Changing a minibinder against the endoribonuclease Nob1

The binder covered a largely hydrophobic surface of Nob1 from Candidatus Prometheoarchaeum syntrophicum, formed by strands, a helix and neighboring loops, with polar groups around the rim.

Target sequence: MKPNFNILNFVILDNTAFVSNLDPNQLFHQNPEICFYITSSVYDEALANPRSSQRIEIAEVQQVLKVRDPMPESLKIVSDIAEETGDIAALSKTDQEIMALYLDLINDFPEQKGLLISDDYSVQNTCVQLKIPYYSFQKQGIKKSIKWEIYCPNCFEIFSPRLLGKECDHCGATLKRRAFRGKRRKL

Starting binder, a three-helix design of 65 residues: QHHRRTPAELFFQILSLLNRFGRAEDPEEKRRIREEIFELLDELAEYGDDENFHRFVMELLREAQ

The predicted pose of the binder on its target:
């Protein structure tokens, strides 16, 4: 039976969500259907840091976060993979725990989809091996030049930039632009 | 001008639209929401390309279509 609900069910946060220029309360309220998780280690780190302590206390009072810790079995999976990638020495206990929590949640709720937030390269590299989707908040604040490609949204053929807004010669759909990513993709 | 959306604001707005896409039953509404997600992804890409997140979003949209 198809669930009547959301296509993204949970997000696991590390400490950086609470120390940036973000207002996390505004952002959590935009997504009331998403379950936002932290581990007890993330909670303790955020509480001990003056830049984040008030934010984590507010989020706790508003009940927009769940605190959950991973099982030892999932921690072992993460540490074994990180040894294979060579990242184990660069991963803190907290880093390993947030990845292990992802594994627990997918194991407990196999139909759910989730995303892990981390700015740490070693976490991200380990996530690739564990097939954990991730996102990083840390971006440069300066607007960067972007390459555009022109494509048909129906058949995904690539066209000359001069043809933006013209019709696809294969199917008649109006040509649109998207960010160039180095490879052509099908939707 | 100084009111430009940050990467975090774009990220959470994309998450909200993803779940609205999954709940929508009208194909025209789904199409409109998908186009809005693509516009936000392009705006987010101005801060640096994130092929991993882009692929994740596309996979979710495909599965919920």

All structures and binding outcomes here were computed, not measured. Each trial changed two binder residues in the reference, the best design up to that point.

Trial 1 changed Phe12 to Ala and Phe38 to Leu, and predicted binding improved over the starting design. In helix 1, Ala12 gave up the target's Phe36 and Phe137 but kept Leu27 and a backbone hydrogen bond to Asn31. The binder's Phe11 now reached Leu27 too, so removing a ring may have eased crowding. Position 38 in helix 2 had no lasting contact either way. Both changes were carried forward.

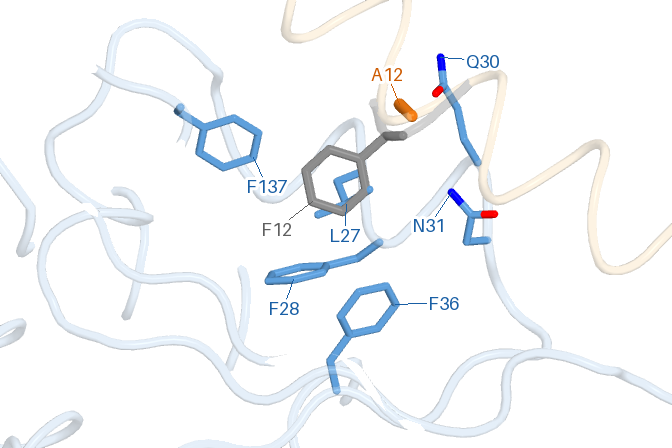
Phe12 to Ala near the target's Leu27, Asn31, Phe36 and Phe137, with the old side chain gray, the new one orange and target residues blue. Dashes in these pictures mark polar contacts in a single prediction; the text goes by what most predictions agree on, which may be fewer bonds.

Trial 2, Phe21 to Ile with Glu46 to Asp, was a predicted regression from the reference. Position 21 in helix 1 only grazed the target's Ile7, before and after. Glu46 in helix 2 had formed salt bridges with the target's Lys143 and Arg177, touched Trp148 and shared a backbone hydrogen bond with Lys144. The shorter Asp held none of these, though either change could have been responsible.

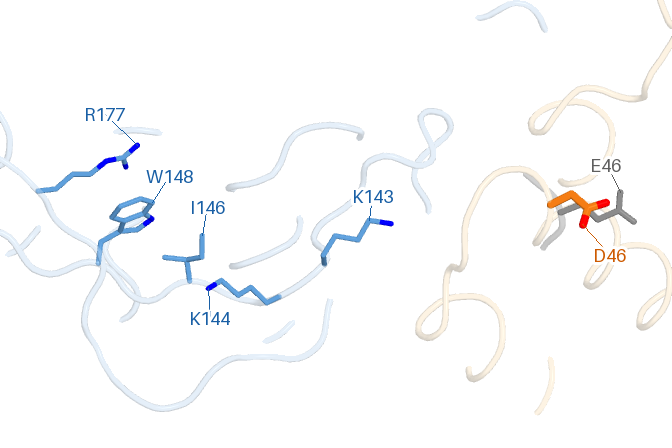
Glu46 to Asp near the target's Lys143, Trp148 and Arg177.

In trial 3, with Glu51 to Asp and Phe53 to Val in helix 3, modelled recognition deteriorated sharply. Asp51 preserved a salt bridge to the target's Arg181. Val53 still met the target's Tyr135 but lost Leu115, and the binder's Phe11 lost Leu27. The smaller side chain probably left the hydrophobic center underfilled.

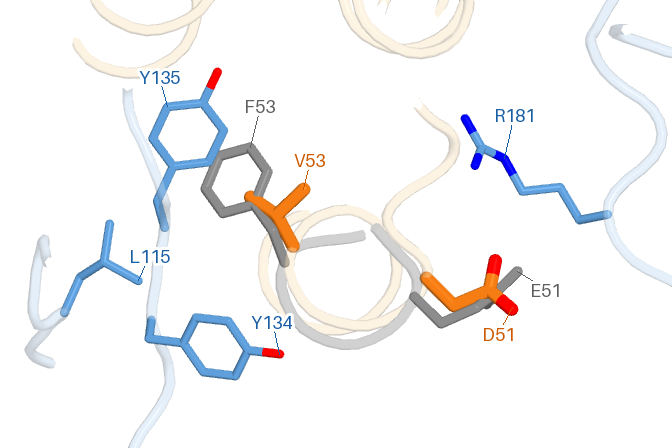
Phe53 to Val and Glu51 to Asp, with the target's Leu115, Tyr135 and Arg181.

Trial 4 changed Glu46 to Gln and Glu63 to Pro, and predicted binding deteriorated. Neutral Gln46 exchanged its salt bridges for contact with the target's Ile146. Pro63 lost a salt bridge to the target's Lys113, and the binder's Ala64 left Ile7. Proline cannot donate a backbone hydrogen bond and may have disturbed the end of helix 3.

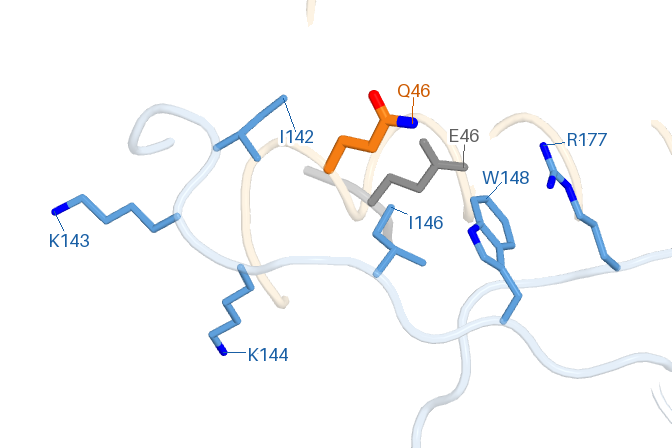
Glu46 to Gln near the target's Lys143, Ile146 and Arg177.

Trial 5, Glu35 to Lys with Glu46 to Val, brought no appreciable change in predicted binding. Position 35 in helix 2 stayed clear of the target. Val46 shed all of the glutamate's contacts, which suggested they were dispensable and that their loss alone did not explain the earlier setbacks.

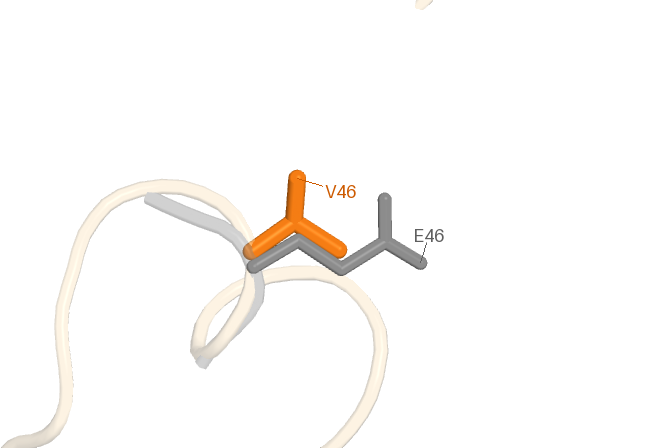
Glu46 to Val, with the old binder overlaid on the new pose and no target residue near enough to draw.

With Asp42 to His and Arg62 to Glu in trial 6, modelled recognition continued about as before. Asp42 in helix 2 had touched the target's Trp148, Arg178 and Ala179, hydrogen bonding to the last one's backbone. His42 kept none of this, so that patch also seemed optional. Position 62 in helix 3 had no stable partner with either charge.

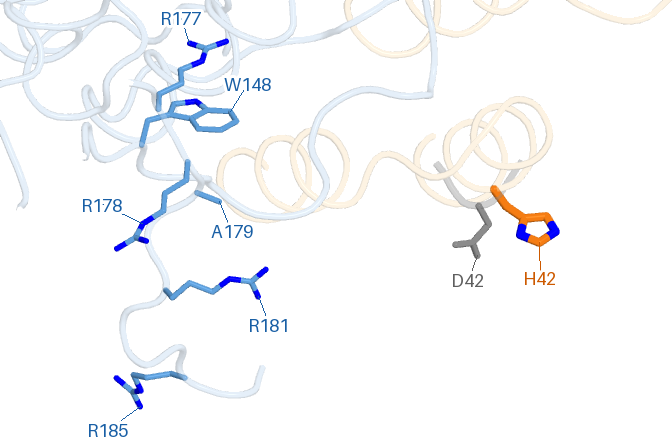
Asp42 to His near the target's Trp148, Arg178 and Ala179.

Trial 7 changed Arg34 to Tyr and Glu63 to Trp, and predicted binding held steady. Position 34 in helix 2 remained out of contact. Trp63 gave up the salt bridge but lay against the target's Phe5, Ile7 and Lys113, so nonpolar contact may have compensated for the lost charge pair.

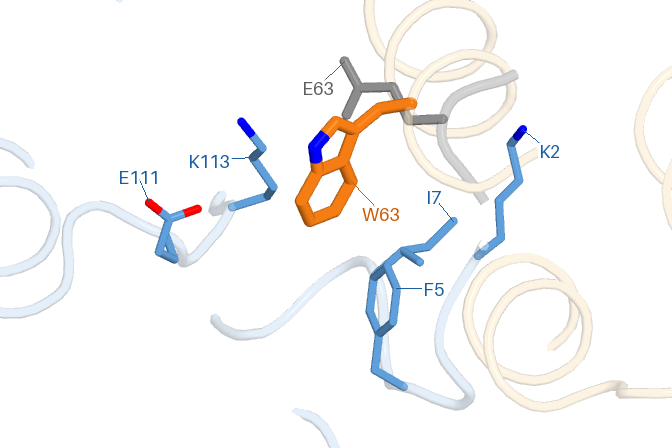
Glu63 to Trp near the target's Phe5, Ile7 and Lys113.

Trial 8, Phe21 to Lys with Tyr47 to Ala, was a step back in the predictions. Lys21 still only brushed the target's Ile7. Tyr47 in helix 2 had rested against the target's Gln140 and Lys143, whereas Ala hardly reached Lys139. That loss may have mattered, although both replacements of Phe21 had now accompanied a decline that its own contacts did not explain.

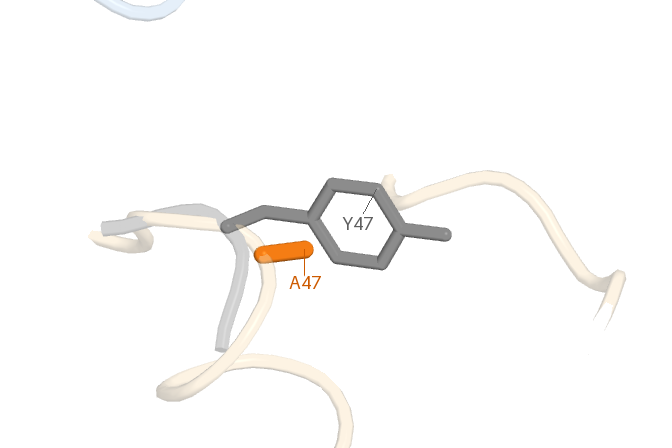
Tyr47 to Ala, with the old binder superimposed on the new pose and no target residue within drawing range.

When trial 9 made Leu15 to Tyr and Glu46 to Asp, modelled recognition worsened. Leu15 in helix 1 had fitted against the target's Leu8 and Ile34. Tyr added Leu27, Gln30, Asn31 and Phe36, with a hydrogen bond to the Leu27 backbone. However, the binder shifted, and its Ala12 and Ser16 lost their backbone hydrogen bonds to Asn31. The ring was possibly too bulky, though Asp46 also lost its contacts again.

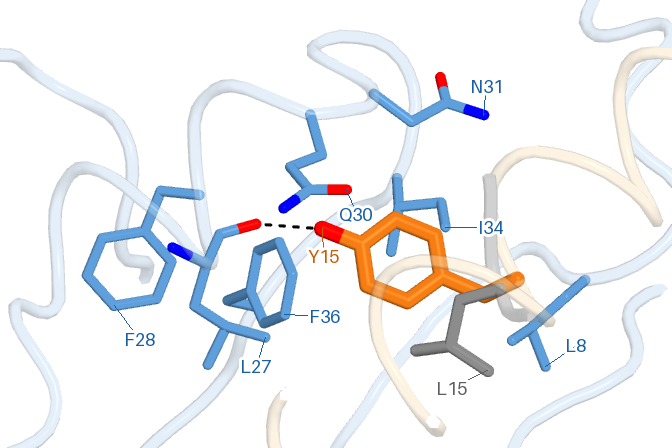
Leu15 to Tyr among the target's Leu8, Leu27, Asn31 and Ile34.

Trial 10 changed Pro7 to Gln and Ala8 to Thr, early in helix 1, and predicted binding improved. Pro7 had touched the target's Gln140. Gln7 instead hydrogen bonded to Tyr135 and leaned on Phe137, while Thr8 kept alanine's contact with the target's Leu22. An amide beside these aromatic residues plausibly helped, though neither change was tested alone. Both joined the reference.

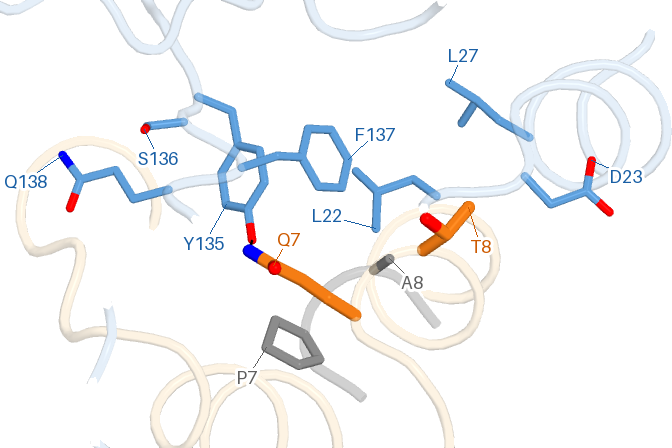
Pro7 to Gln and Ala8 to Thr near the target's Leu22, Tyr135 and Phe137.

Trial 11, Gln7 to Glu with Phe11 to Tyr, was a predicted regression from this new reference. Glu7 retained the glutamine's contacts. Phe11 in helix 1 had nestled among the target's Leu27, Leu115, Ile117, Tyr135 and Phe137, and Tyr lost Leu115. A hydroxyl is costly to bury without a partner and may have suited this oily pocket poorly.

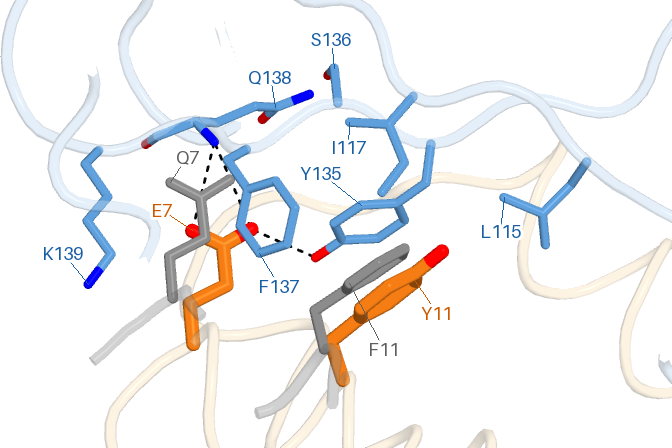
Phe11 to Tyr and Gln7 to Glu near the target's Leu115, Ile117, Tyr135 and Phe137.

Given Glu9 to Gln and Asp42 to Glu in trial 12, modelled recognition was essentially unaltered. In helix 1, position 9 went from touching the target's Gln26 to skimming Gln26 and Gln30. Asp42 no longer had a consistent contact in this reference, and Glu gained none. Both positions appeared peripheral.

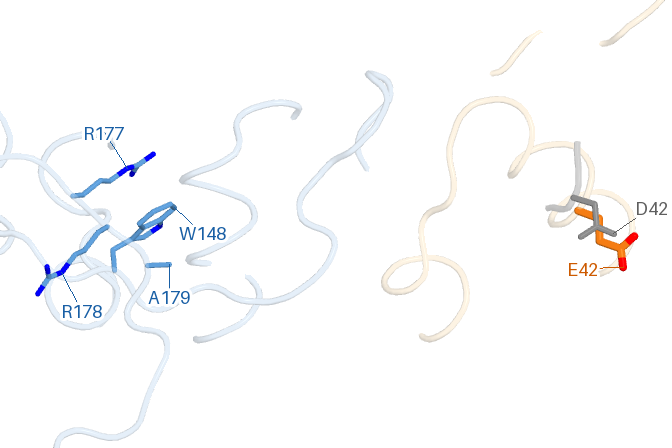
Asp42 to Glu near the target's Trp148, Arg177, Arg178 and Ala179.

Trial 13 changed Leu60 to Tyr and Glu63 to Asp in helix 3, and predicted binding fell. Asp63 kept the salt bridge to the target's Lys113. Leu60 had touched only that lysine, whereas Tyr also reached the target's Asn6, Ile7 and Leu8, making backbone hydrogen bonds there. The binder moved, its Leu18 losing Ile7 and its Asn19 losing Asn6 and a hydrogen bond to the Ile7 backbone. Tyrosine seemed to compete with helix 1 for this loop.

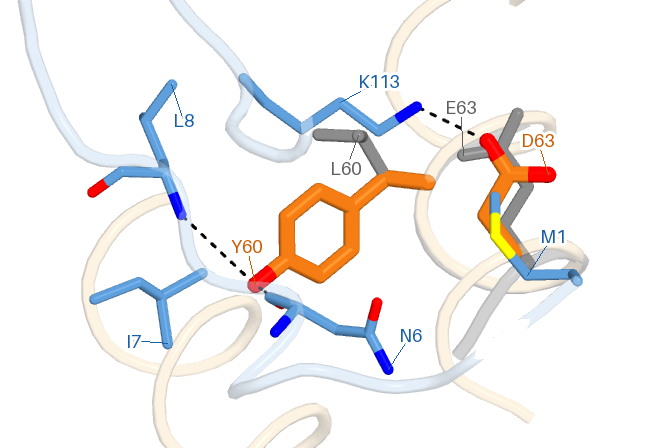
Leu60 to Tyr and Glu63 to Asp near the target's Asn6, Ile7, Leu8 and Lys113.

Trial 14, Glu35 to Tyr with Glu51 to Tyr, left predicted binding level with the reference. Neither glutamate had a regular partner in that design. Tyr35 met the target's Pro153 and Tyr51 grazed Arg181, but these outlying contacts apparently added little.

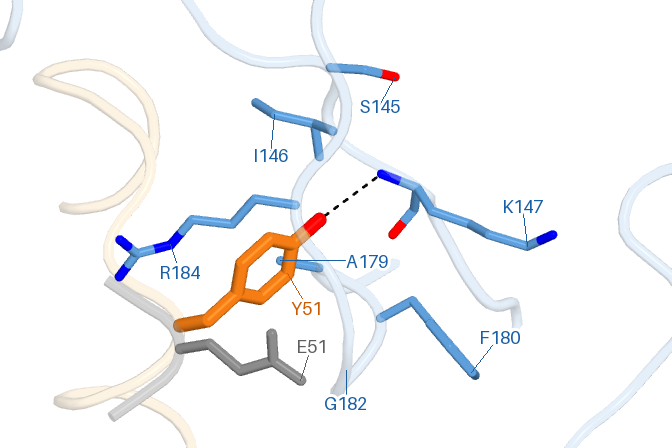
Glu51 to Tyr near the target's Ile146, Ala179 and Phe180.

With Phe11 to Pro and Glu35 to Arg in trial 15, modelled recognition declined. Position 35 stayed unengaged. Pro11 retained only the target's Tyr135, and the binder's Gln7 lost its hold on Tyr135 and Phe137. Proline probably both emptied the pocket and strained helix 1.

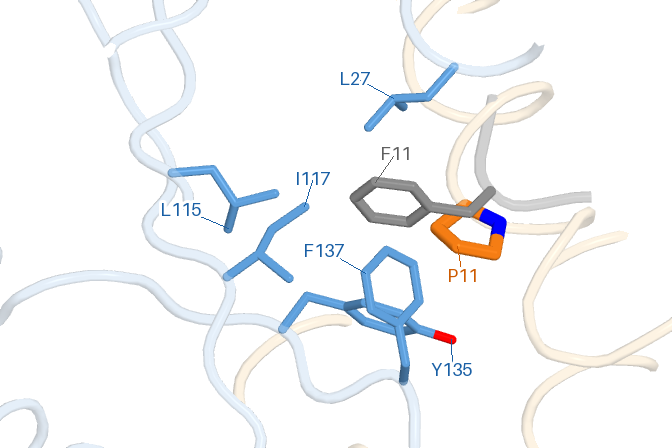
Phe11 to Pro facing the target's Leu27, Leu115, Ile117, Tyr135 and Phe137.

Trial 16 changed Glu35 to Gln and His54 to Asp, and predicted binding stayed about the same. Both sites had been out of contact. Gln35 brushed the target's Lys186, and Asp54 in helix 3 formed a salt bridge with Arg181, as did the binder's Asp42. Meanwhile the binder's Asn52 lost the target's Tyr134, perhaps offsetting any gain.

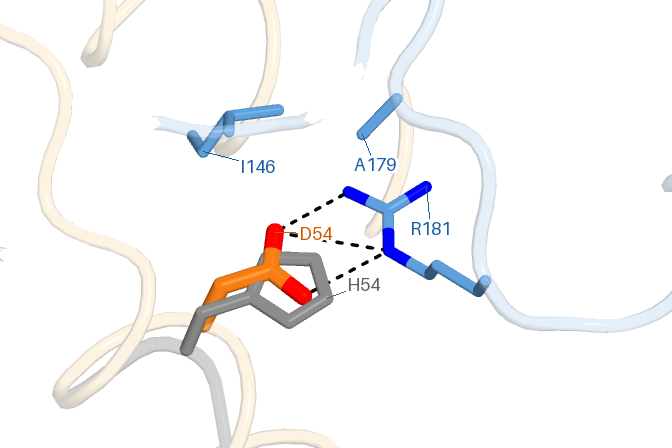
His54 to Asp near the target's Ile146, Ala179 and Arg181.

Trial 17, Phe11 to Tyr with Phe53 to Tyr, was a large predicted regression. The binder shifted, and each tyrosine kept only the target's Tyr135. Both phenylalanines had touched Leu115, so adding hydroxyls likely disrupted a shared nonpolar cluster.

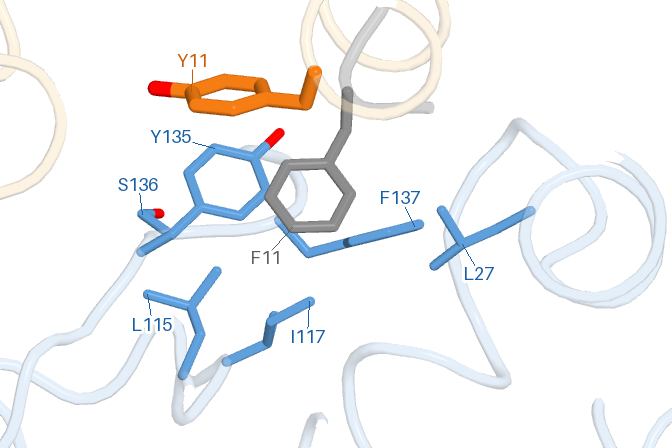
Phe11 to Tyr near the target's Leu27, Leu115, Ile117 and Tyr135.

When trial 18 made Asp42 to Leu and Glu63 to Asn, modelled recognition deteriorated greatly. The binder took a different pose, with position 42 still unengaged and Asn63 lacking the salt bridge to the target's Lys113. Unlike Trp, Asn supplied no replacement contact, but this hardly explained so large a drop.

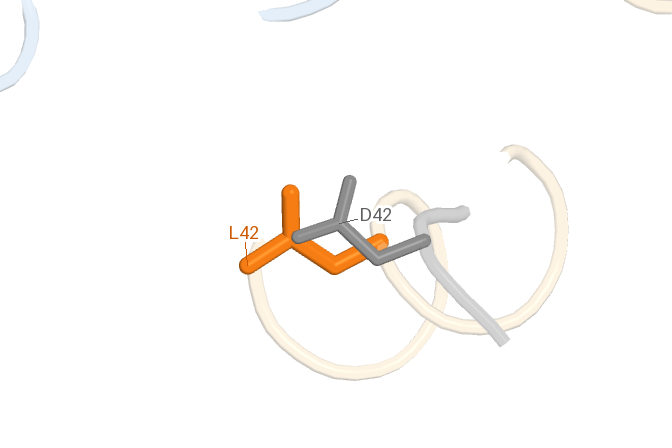
Asp42 to Leu, with the old binder overlaid on the new pose and no target residue close enough to show.

The best design overall came from trial 10 and carried Pro7 to Gln, Ala8 to Thr, Phe12 to Ala and Phe38 to Leu. Its predicted binding was far better than at the start, and its interface was modelled with confidence.

Final sequence: QHHRRTQTELFAQILSLLNRFGRAEDPEEKRRIREEILELLDELAEYGDDENFHRFVMELLREAQ

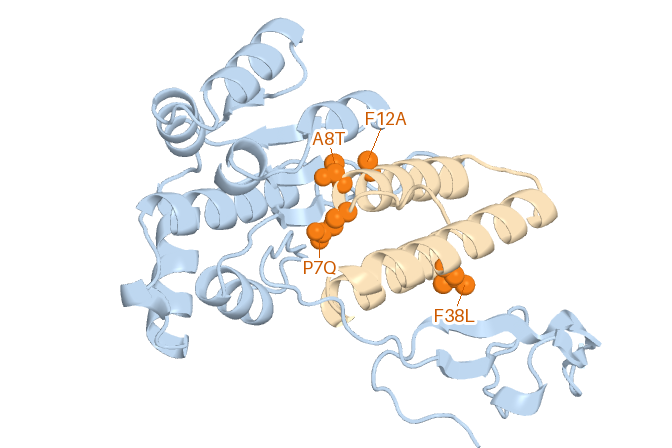
The whole final complex, with the target pale blue, the binder pale orange and side chains that differ from the start as orange spheres.

For this target, the predictions favored an interface carried by helices 1 and 3. At its center they favored phenylalanine at binder positions 11 and 53, against the target's Leu115 and Tyr135, with a compact Leu15 against Leu8 and Ile34. Around these, they favored a small residue at binder position 12, Gln7 with Thr8, and Leu60, which left room for the binder's Leu18 and Asn19 to hold the target loop from Asn6 to Leu8. Position 63 did best when it engaged the target's Lys113, as Glu or Trp. Binder positions 35 and 51 accepted varied side chains with little gain, and the outlying contacts of 42 and 46 looked dispensable.

Because changes came in pairs, individual effects remained inferences. Still, the predictions argued against hydroxyls or smaller side chains in the hydrophobic center, prolines within the contacting helices, and bulky residues that gained contacts by displacing existing hydrogen bonds.